# Editing a minibinder against a DUF86 protein

The target is a bacterial DUF86 domain-containing protein.

Target sequence: MPSRDWQLRVQDILQAAQDIEDFTADMTFEEFENNKMVVQSVFYNFVIIGEASNNIPDEIKMRDASIPWRIMGDMRNVMAHEYFQVSLRVVWQTVHRSLPPVITKLQDLIA

Starting binder: MTDEEKKEAIREAMREYIKDINLTTDDQADKIVEELGLDRDDVLETMEEVDEEASKKYDWANAA

Computed backbone of the complex, before any changes:
């Protein structure tokens, strides 16, 4: 019975994405890279997004294949320090370019 | 060194320094300049190119 469980996982993604937006609001990239607490908070929330995405059943993911489920799930490993493969500039660009459209699509999915 | 060789050397050095959350972009550039003996402005410009290439990989609209 996936319906209740998967909706909770989508809400986990949305809350983490909203927290990232709140933490980086009114901030320049220079301010972001100089604020270790905000940087670590953003990393943590991308890990939450990745974990929650990996726990969404494939049948739900097929409802909207335009949502980048695979990359979202991969964010857990991308943001983990052992496997960190991207600069803070790339993280910043993901926050501002990629996150907002996905939030909209996920909101529609659980609506 | 050709421009291509410089870019690859900088990309490889970036992999090490981006692991350290305490280093700003300027700190990383300084370490890369020290390691490779390249011009700082060229290093910064190349780091931006490498980041833009990586951002395309993580542009979620293009990954679907």
């Amino acid at each position: 019975m996936p319906s209740r469980d998967w909706q909770l996982r989508v809400q986990d993604i949305l809350q983490a994405a909203q927290d990232i937006e709140d933490f980086t609001a009114d901030m320049t990239f220079e301010e972001f890279e100089n604020n270790k607490m905000v940087v670590q908070s953003v990393f943590y929330n991308f890990v939450i997004i990745g974990e929650a995405s990996n726990n969404i059943p494939d049948e739900i993911k097929m409802r909207d294949a335009s949502i980048p489920w695979r990359i979202m799930g991969d964010m857990r490993n991308v943001m983990a320090h052992e496997y960190f493969q991207v600069s803070l500039r790339v993280v910043w660009q993901t926050v501002h370019r990629s996150l907002p459209p996905v939030i909209t699509k996920l909101q529609d999915l659980i609506a | 060194m050709t421009d291509e060789e410089k870019k690859e050397a900088i990309r490889e050095a970036m992999r090490e320094y981006i692991k350290d959350i305490n280093l700003t972009t300027d700190d990383q550039a300084d370490k890369i300049v020290e390691e490779l003996g390249l011009d700082r402005d060229d290093v910064l410009e190349t780091m931006e190119e490498v980041d833009e290439e990586a951002s395309k990989k993580y542009d979620w609209a293009n990954a679907a």

Every structure and outcome here comes from computation, and none has been measured.

## 1. N22G, V33K and W60F

Problem: The binder edits N22G, V33K and W60F would impair predicted recognition of the target. True?

Solution: True, recognition is expected to suffer. In the parent (the best design so far), N22 hydrogen-bonds to target K36, V33 makes no lasting contact, and W60 nestles among hydrophobic target residues including F46, I71, M72, M75 and L99. The mutant cannot be placed reliably, so blaming the smaller ring is only a guess.

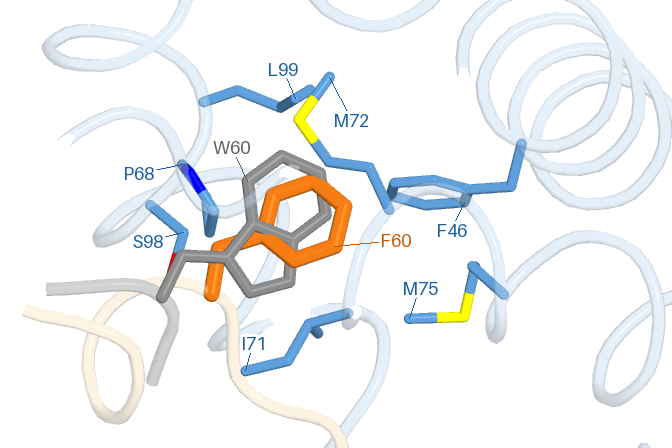
W60F, with the old side chain in gray, the new in orange, and target residues including F46, I71 and M75 in blue. The close-ups each come from a single predicted structure, whose polar contacts are dashed; only those that persist from model to model count as bonds in the text.

## 2. Y58N and A63Y

Problem: Are Y58N and A63Y likely to make the binder stickier?

Solution: No, it is predicted to be less sticky. The parent's Y58, on helix 3, lies against target V78, V86 and V90, while A63 touches target I71. A small, polar asparagine may suit those valines poorly, though the mutant's placement is too uncertain to tell.

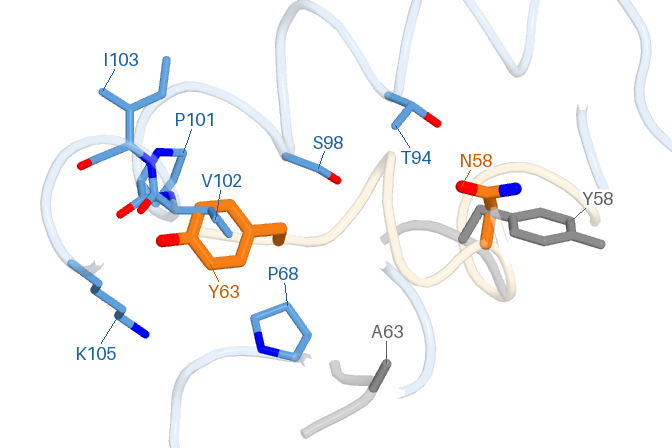
A63Y and Y58N laid onto the parent's pose, with target P68, T94, S98 and V102.

## 3. I21P and T25A

Problem: Does the I21P, T25A mutant hold the target more tightly in the model?

Solution: Seemingly not; its predicted grip loosens. The parent's loop residue I21 rests against target V39, Q40 and F43, and T25 on helix 2 hydrogen-bonds to target E33. Proline constrains the backbone and alanine lacks a hydroxyl. Either could matter, but no dependable arrangement emerges to check.

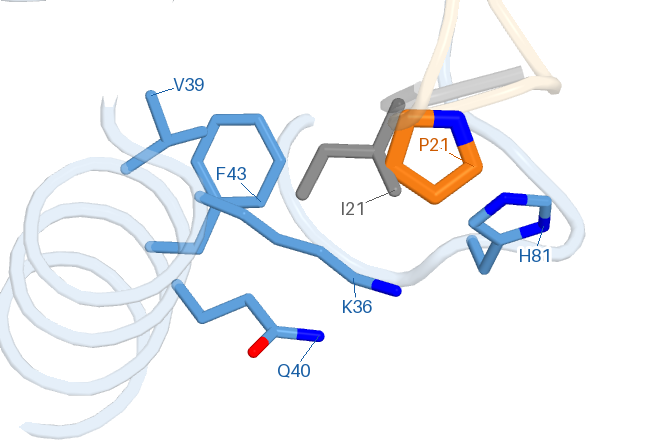
I21P laid onto the parent's pose, near target V39, Q40 and F43.

## 4. T24L and E52Q

Problem: Suppose someone swaps in T24L and E52Q. Is that a predicted upgrade for binding?

Solution: No, the model sees a large downgrade. In the parent, loop residue T24 touches target E33, and E52 on helix 3 forms a salt bridge with target R97. Glutamine lacks that charge, and leucine is an oily neighbor for glutamate, but the mutant's contacts are unresolved.

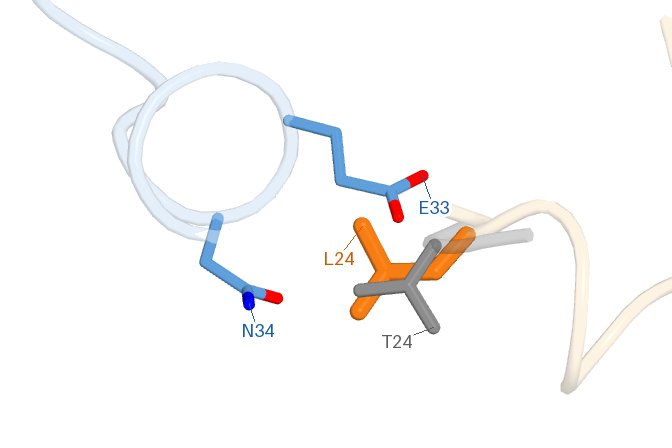
T24L beside target E33 and N34.

## 5. I18N and A63Y

Problem: Can you tell me whether I18N and A63Y damage the modelled interface?

Solution: They are predicted to benefit binding, and this mutant becomes the parent. On helix 1, I18 leans on target V86 and S87, whereas N18 hydrogen-bonds to the target backbone at F84 and V86. Binder K19 also gains a backbone hydrogen bond to target Y83. Y63 touches target I71, as alanine does. The amide plausibly suits this accessible stretch of backbone, though neither edit is tested alone.

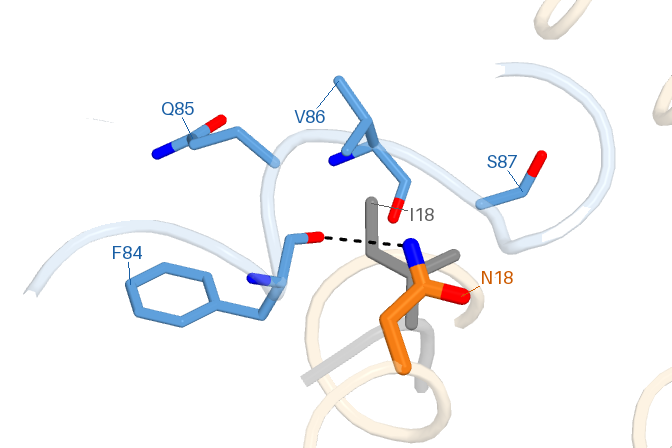
I18N alongside target F84, Q85, V86 and S87.

## 6. D51H and W60G

Problem: Would I regret ordering D51H with W60G, going by predicted binding?

Solution: Probably; computed binding gets worse. The binder sits differently, and position 51 on helix 3 trades its hydrogen bond to target S87 for contact with target N77 and F84. Glycine keeps none of W60's contacts, and vacating that hydrophobic pocket is a likely cost.

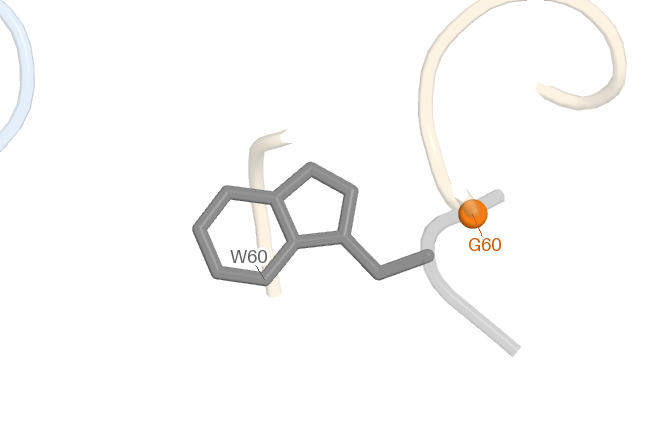
W60G, with the old binder laid onto the new pose and no target residue close enough to draw.

## 7. R15Y, D51F and A64Y

Problem: R15Y, D51F and A64Y would impair modelled recognition. True?

Solution: True, and the predicted loss is large. The parent's R15 grazes target F84 and Q85, D51 hydrogen-bonds to target S87, and the terminal A64 touches target S66. Phenylalanine's side chain cannot replace that hydrogen bond, but without a trustworthy placement the cause stays open.

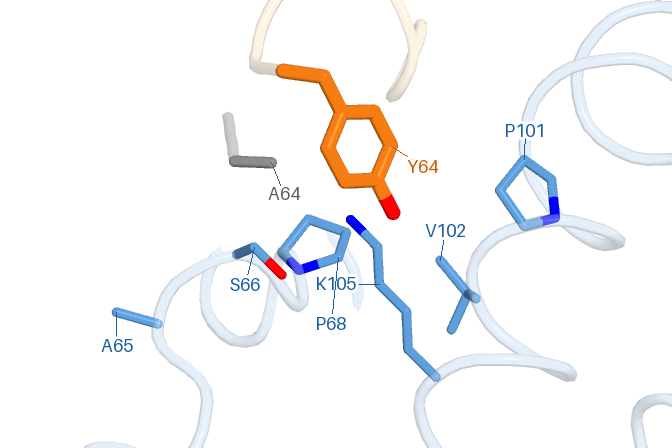
A64Y laid onto the parent's pose, near target A65, S66 and P68.

## 8. K19E and I21P

Problem: Are K19E and I21P likely to make the binder stickier?

Solution: No, expect it to be less sticky. Despite the reversed charge, binder E19 keeps the backbone hydrogen bond to target Y83 and the contact with target F84. Binder I21 sits against target K36, V39 and Q40, while proline only skims the surface, making it the likelier culprit.

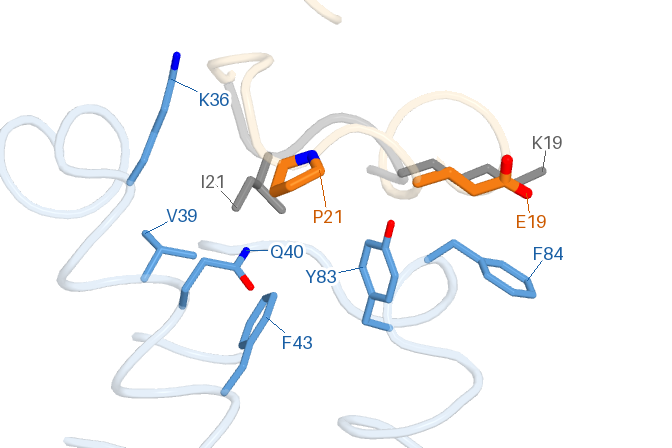
I21P and K19E with target K36, V39, Q40, Y83 and F84.

## 9. N18I, S55A and W60F

Problem: Is the N18I, S55A, W60F mutant predicted to hold on more tightly?

Solution: Seemingly not; its modelled grip loosens. Binder I18 forfeits asparagine's bonds to the target backbone, and A55 loses serine's hydrogen bond to target Q93. F60 stays in the pocket but no longer reaches target F46, T94 or L99. Any of these losses could contribute.

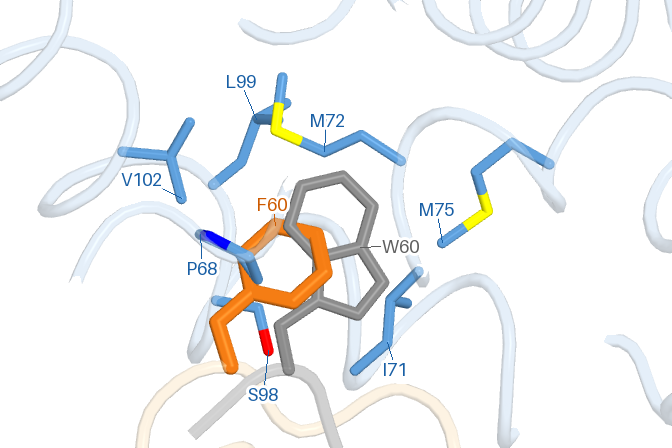
W60F among target P68, I71, M72, M75 and V102.

## 10. D51P, Y58Q and Y63A

Problem: Suppose D51P, Y58Q and Y63A go in. Would predicted binding get an upgrade?

Solution: No, a steep downgrade is predicted. The parent's D51 bonds to target S87, Y58 covers target V86 and V90, and Y63 meets target I71. Proline may distort helix 3 while the other edits strip away aromatic surface, but the model cannot settle where this mutant sits.

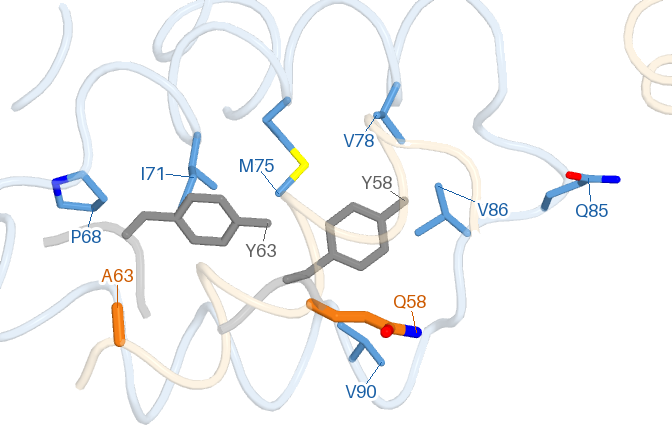
Y58Q and Y63A with target I71, V78, V86 and V90.

## 11. M14L, R15G and A64L

Problem: Can you tell me whether M14L, R15G and A64L damage the computed interface?

Solution: Binding is expected to hold about level, so the parent stays. Binder positions 14 and 15 make at most glancing contact before and after, while position 64 moves from target S66 to P68 and P101. New hydrogen bonds from binder T25 and Q28 to target R89 may offset losses such as N18's bond to target V86.

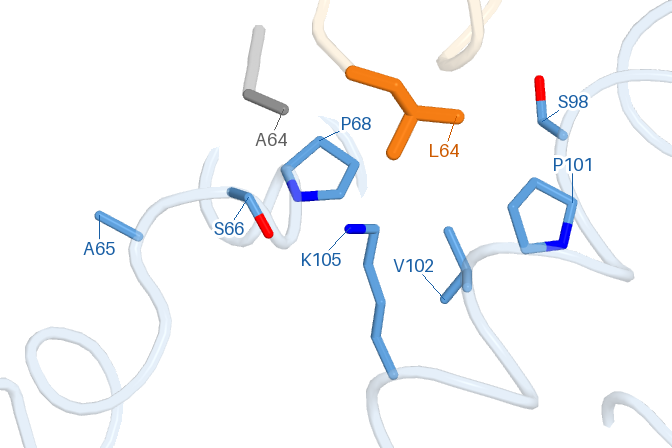
A64L near target S66, P68 and P101.

## 12. N18L and A54F

Problem: Is N18L with A54F an order I'd regret, judging by modelled binding?

Solution: Probably; predicted binding weakens. Binder L18 still touches target F84 and S87, but the bonds to the target backbone vanish, as does K19's bond to target Y83. On helix 3, F54 only brushes target Q85 and V90, adding little over alanine. The lost hydrogen bonds seem the better explanation.

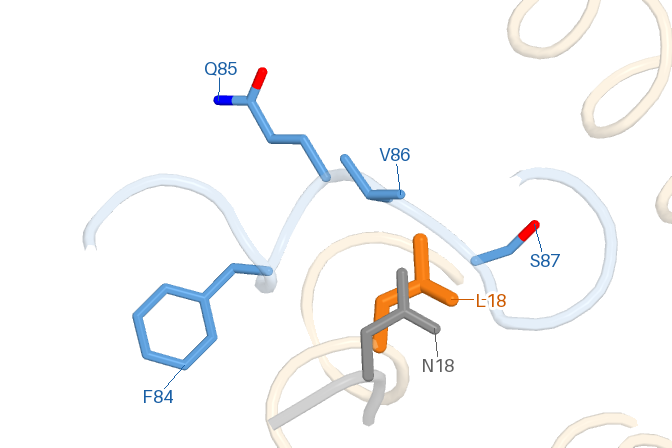
N18L beside target F84, Q85, V86 and S87.

## 13. T24I, D51Q and A54L

Problem: T24I, D51Q and A54L would impair computed recognition. True?

Solution: True, predicted recognition declines. The binder shifts, with I24 leaving target E33 and Q51 lacking aspartate's bond to target S87. Binder L54 gains contact with target V78, E82, Q85 and V86, apparently too little to compensate.

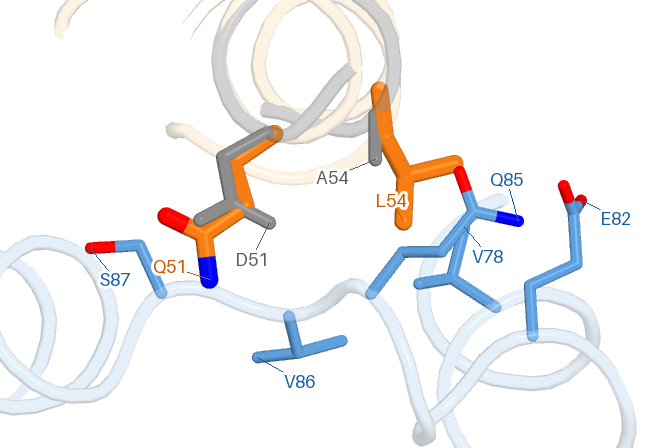
A54L and D51Q near target V78, E82, V86 and S87, with the old binder laid onto the new pose.

## 14. S55I and Y58W

Problem: Are S55I and Y58W likely to make the binder stickier?

Solution: Yes, it is predicted to be far stickier, and both edits join the parent. Binder I55 exchanges serine's hydrogen bond to target Q93 for close contact with target V90 and Q93. W58 keeps tyrosine's partners, target V86 and V90, and extends to I71, D74, M75 and V78. Together, these helix 3 edits probably cover the largely hydrophobic surface more fully.

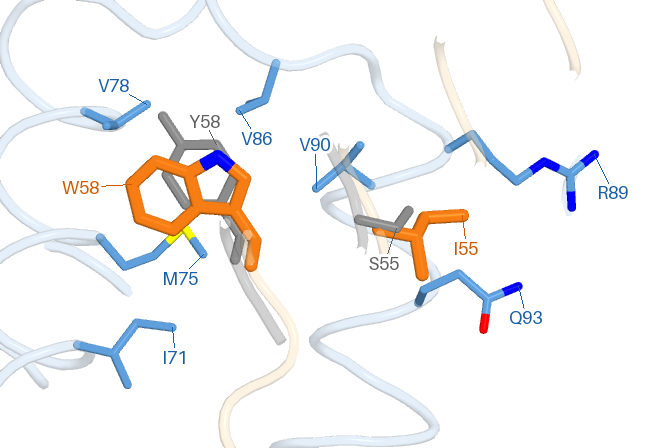
Y58W and S55I against target I71, M75, V78, V86, V90 and Q93.

## 15. K19F and I21Y

Problem: Does the K19F, I21Y mutant hold on more tightly in the model?

Solution: Seemingly not; its predicted grip loosens sharply. Binder F19 touches target F43 and Y83, but lacks K19's backbone bond to Y83 and contact with target F84. Y21 keeps target K36 and Q40 while swapping Y83 for V39. The neighboring rings may be too bulky, though the contacts hardly explain so large a drop.

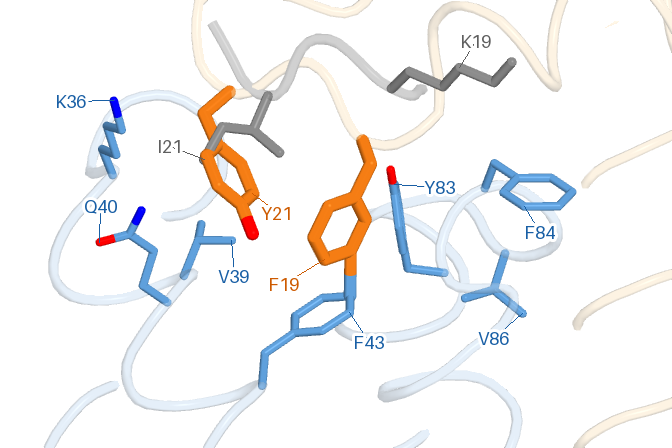
I21Y and K19F with target K36, V39, Q40, F43 and Y83.

## 16. M14Y, R15N and N22Y

Problem: Suppose someone swaps in M14Y, R15N and N22Y. Is that an upgrade for computed binding?

Solution: Yes, a predicted upgrade, and all three carry forward. Where binder N22 only grazes target K36, Y22 lies along target K36 and Q40 and hydrogen-bonds to the latter. Y14 brushes target S87, and N15 touches target Q85 without arginine's hydrogen bond. Y22's longer reach may outweigh the bonds lost at binder positions 15, 18 and 19, but its effect is not isolated.

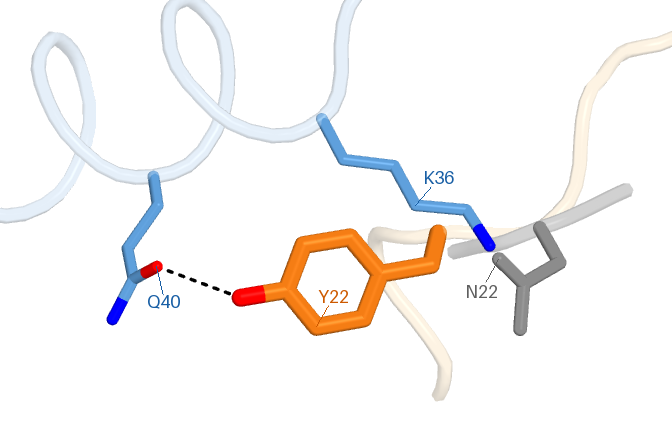
N22Y beside target K36 and Q40.

## 17. Y22S and W60F

Problem: Can you tell me whether Y22S and W60F damage the predicted interface?

Solution: Yes, binding is expected to suffer badly. Binder S22 retains target K36 but loses Q40, and F60 no longer contacts target F46, M72, M75, T94 or L99. Both replacements appear too small for their sites.

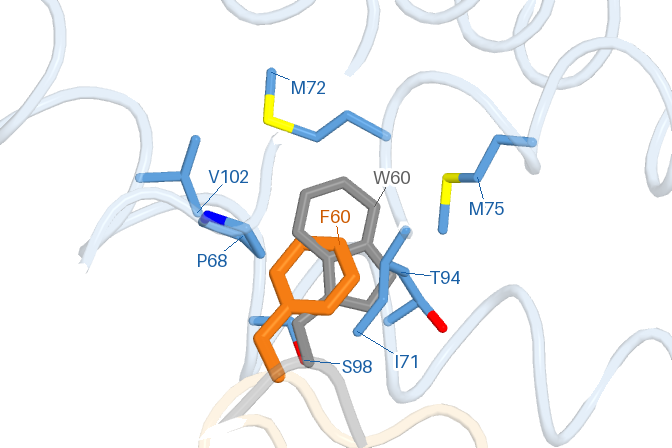
W60F with target P68, I71, M72, M75 and V102.

## 18. A54M, I55Q and D59H

Problem: Would I regret ordering A54M, I55Q and D59H, as far as predicted binding goes?

Solution: Probably; modelled binding gets much worse. Binder M54 gains firmer contact with target V86 and V90, Q55 keeps isoleucine's partners, and loop position 59 remains peripheral. Binder W58 gains target M75 but loses V90. Polar glutamine may suit that valine less well, yet these modest changes leave the size of the drop unexplained.

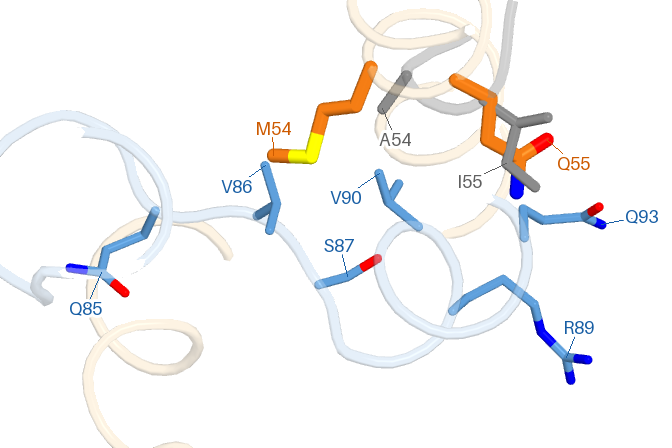
I55Q and A54M near target V86, V90 and Q93.

## 19. Y22G and Y63A

Problem: Y22G and Y63A would impair predicted recognition. True?

Solution: True, recognition is computed to weaken, and the parent stays. Binder G22 loses the hydrogen bond to target Q40 and scarcely reaches target K36, while A63 still touches target I71. That points tentatively to position 22.

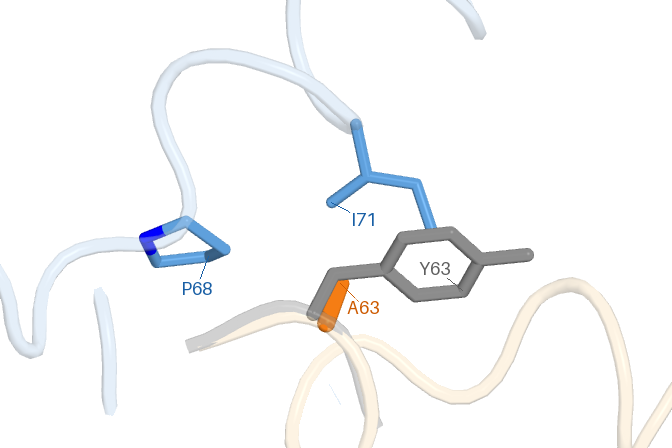
Y63A beside target P68 and I71.

## The best design

Mutant 16 is the overall best, carrying M14Y, R15N, I18N, N22Y, S55I, Y58W and A63Y. It is predicted to bind far better than the starting design, and its interface is modelled with confidence.

Final binder: MTDEEKKEAIREAYNEYNKDIYLTTDDQADKIVEELGLDRDDVLETMEEVDEEAIKKWDWANYA

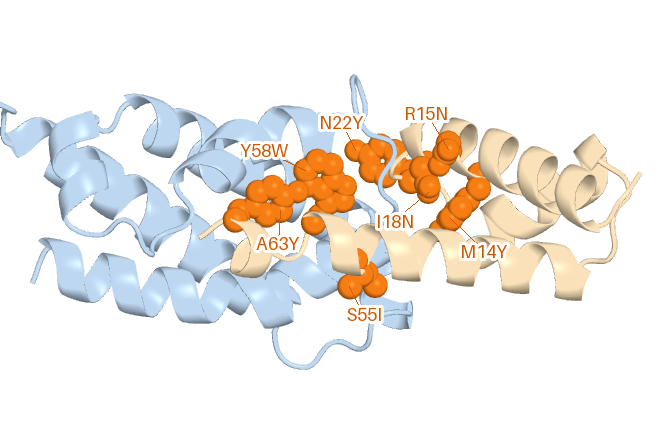
The final complex, with the target in pale blue, the binder in pale orange, and side chains that differ from the start as orange spheres.

## What this target wants

Because every mutant combines edits, preferences at single positions are inferences. Above all, the predictions favor large hydrophobic side chains on helix 3 and the loop after it. Binder W60 fills the pocket lined by target F46, I71, M72, M75 and L99, W58 spans target I71, V78, V86 and V90, and I55 meets target V90 and Q93.

Elsewhere they favor a more polar mix: asparagine at binder position 18 beside the target's F84–S87 loop, tyrosine at 22 for target K36 and Q40, threonines at 24 and 25 for target E33, and aspartate at 51 for target S87 and R89. Isoleucine at 21 suits target V39 and F43.

The predictions argue against shrinking binder residues 22, 58 or 60, putting proline at 21 or 51, placing aromatic rings at both 19 and 21, or trading the hydrogen-bonding side chains at 18 and 51 for oily ones.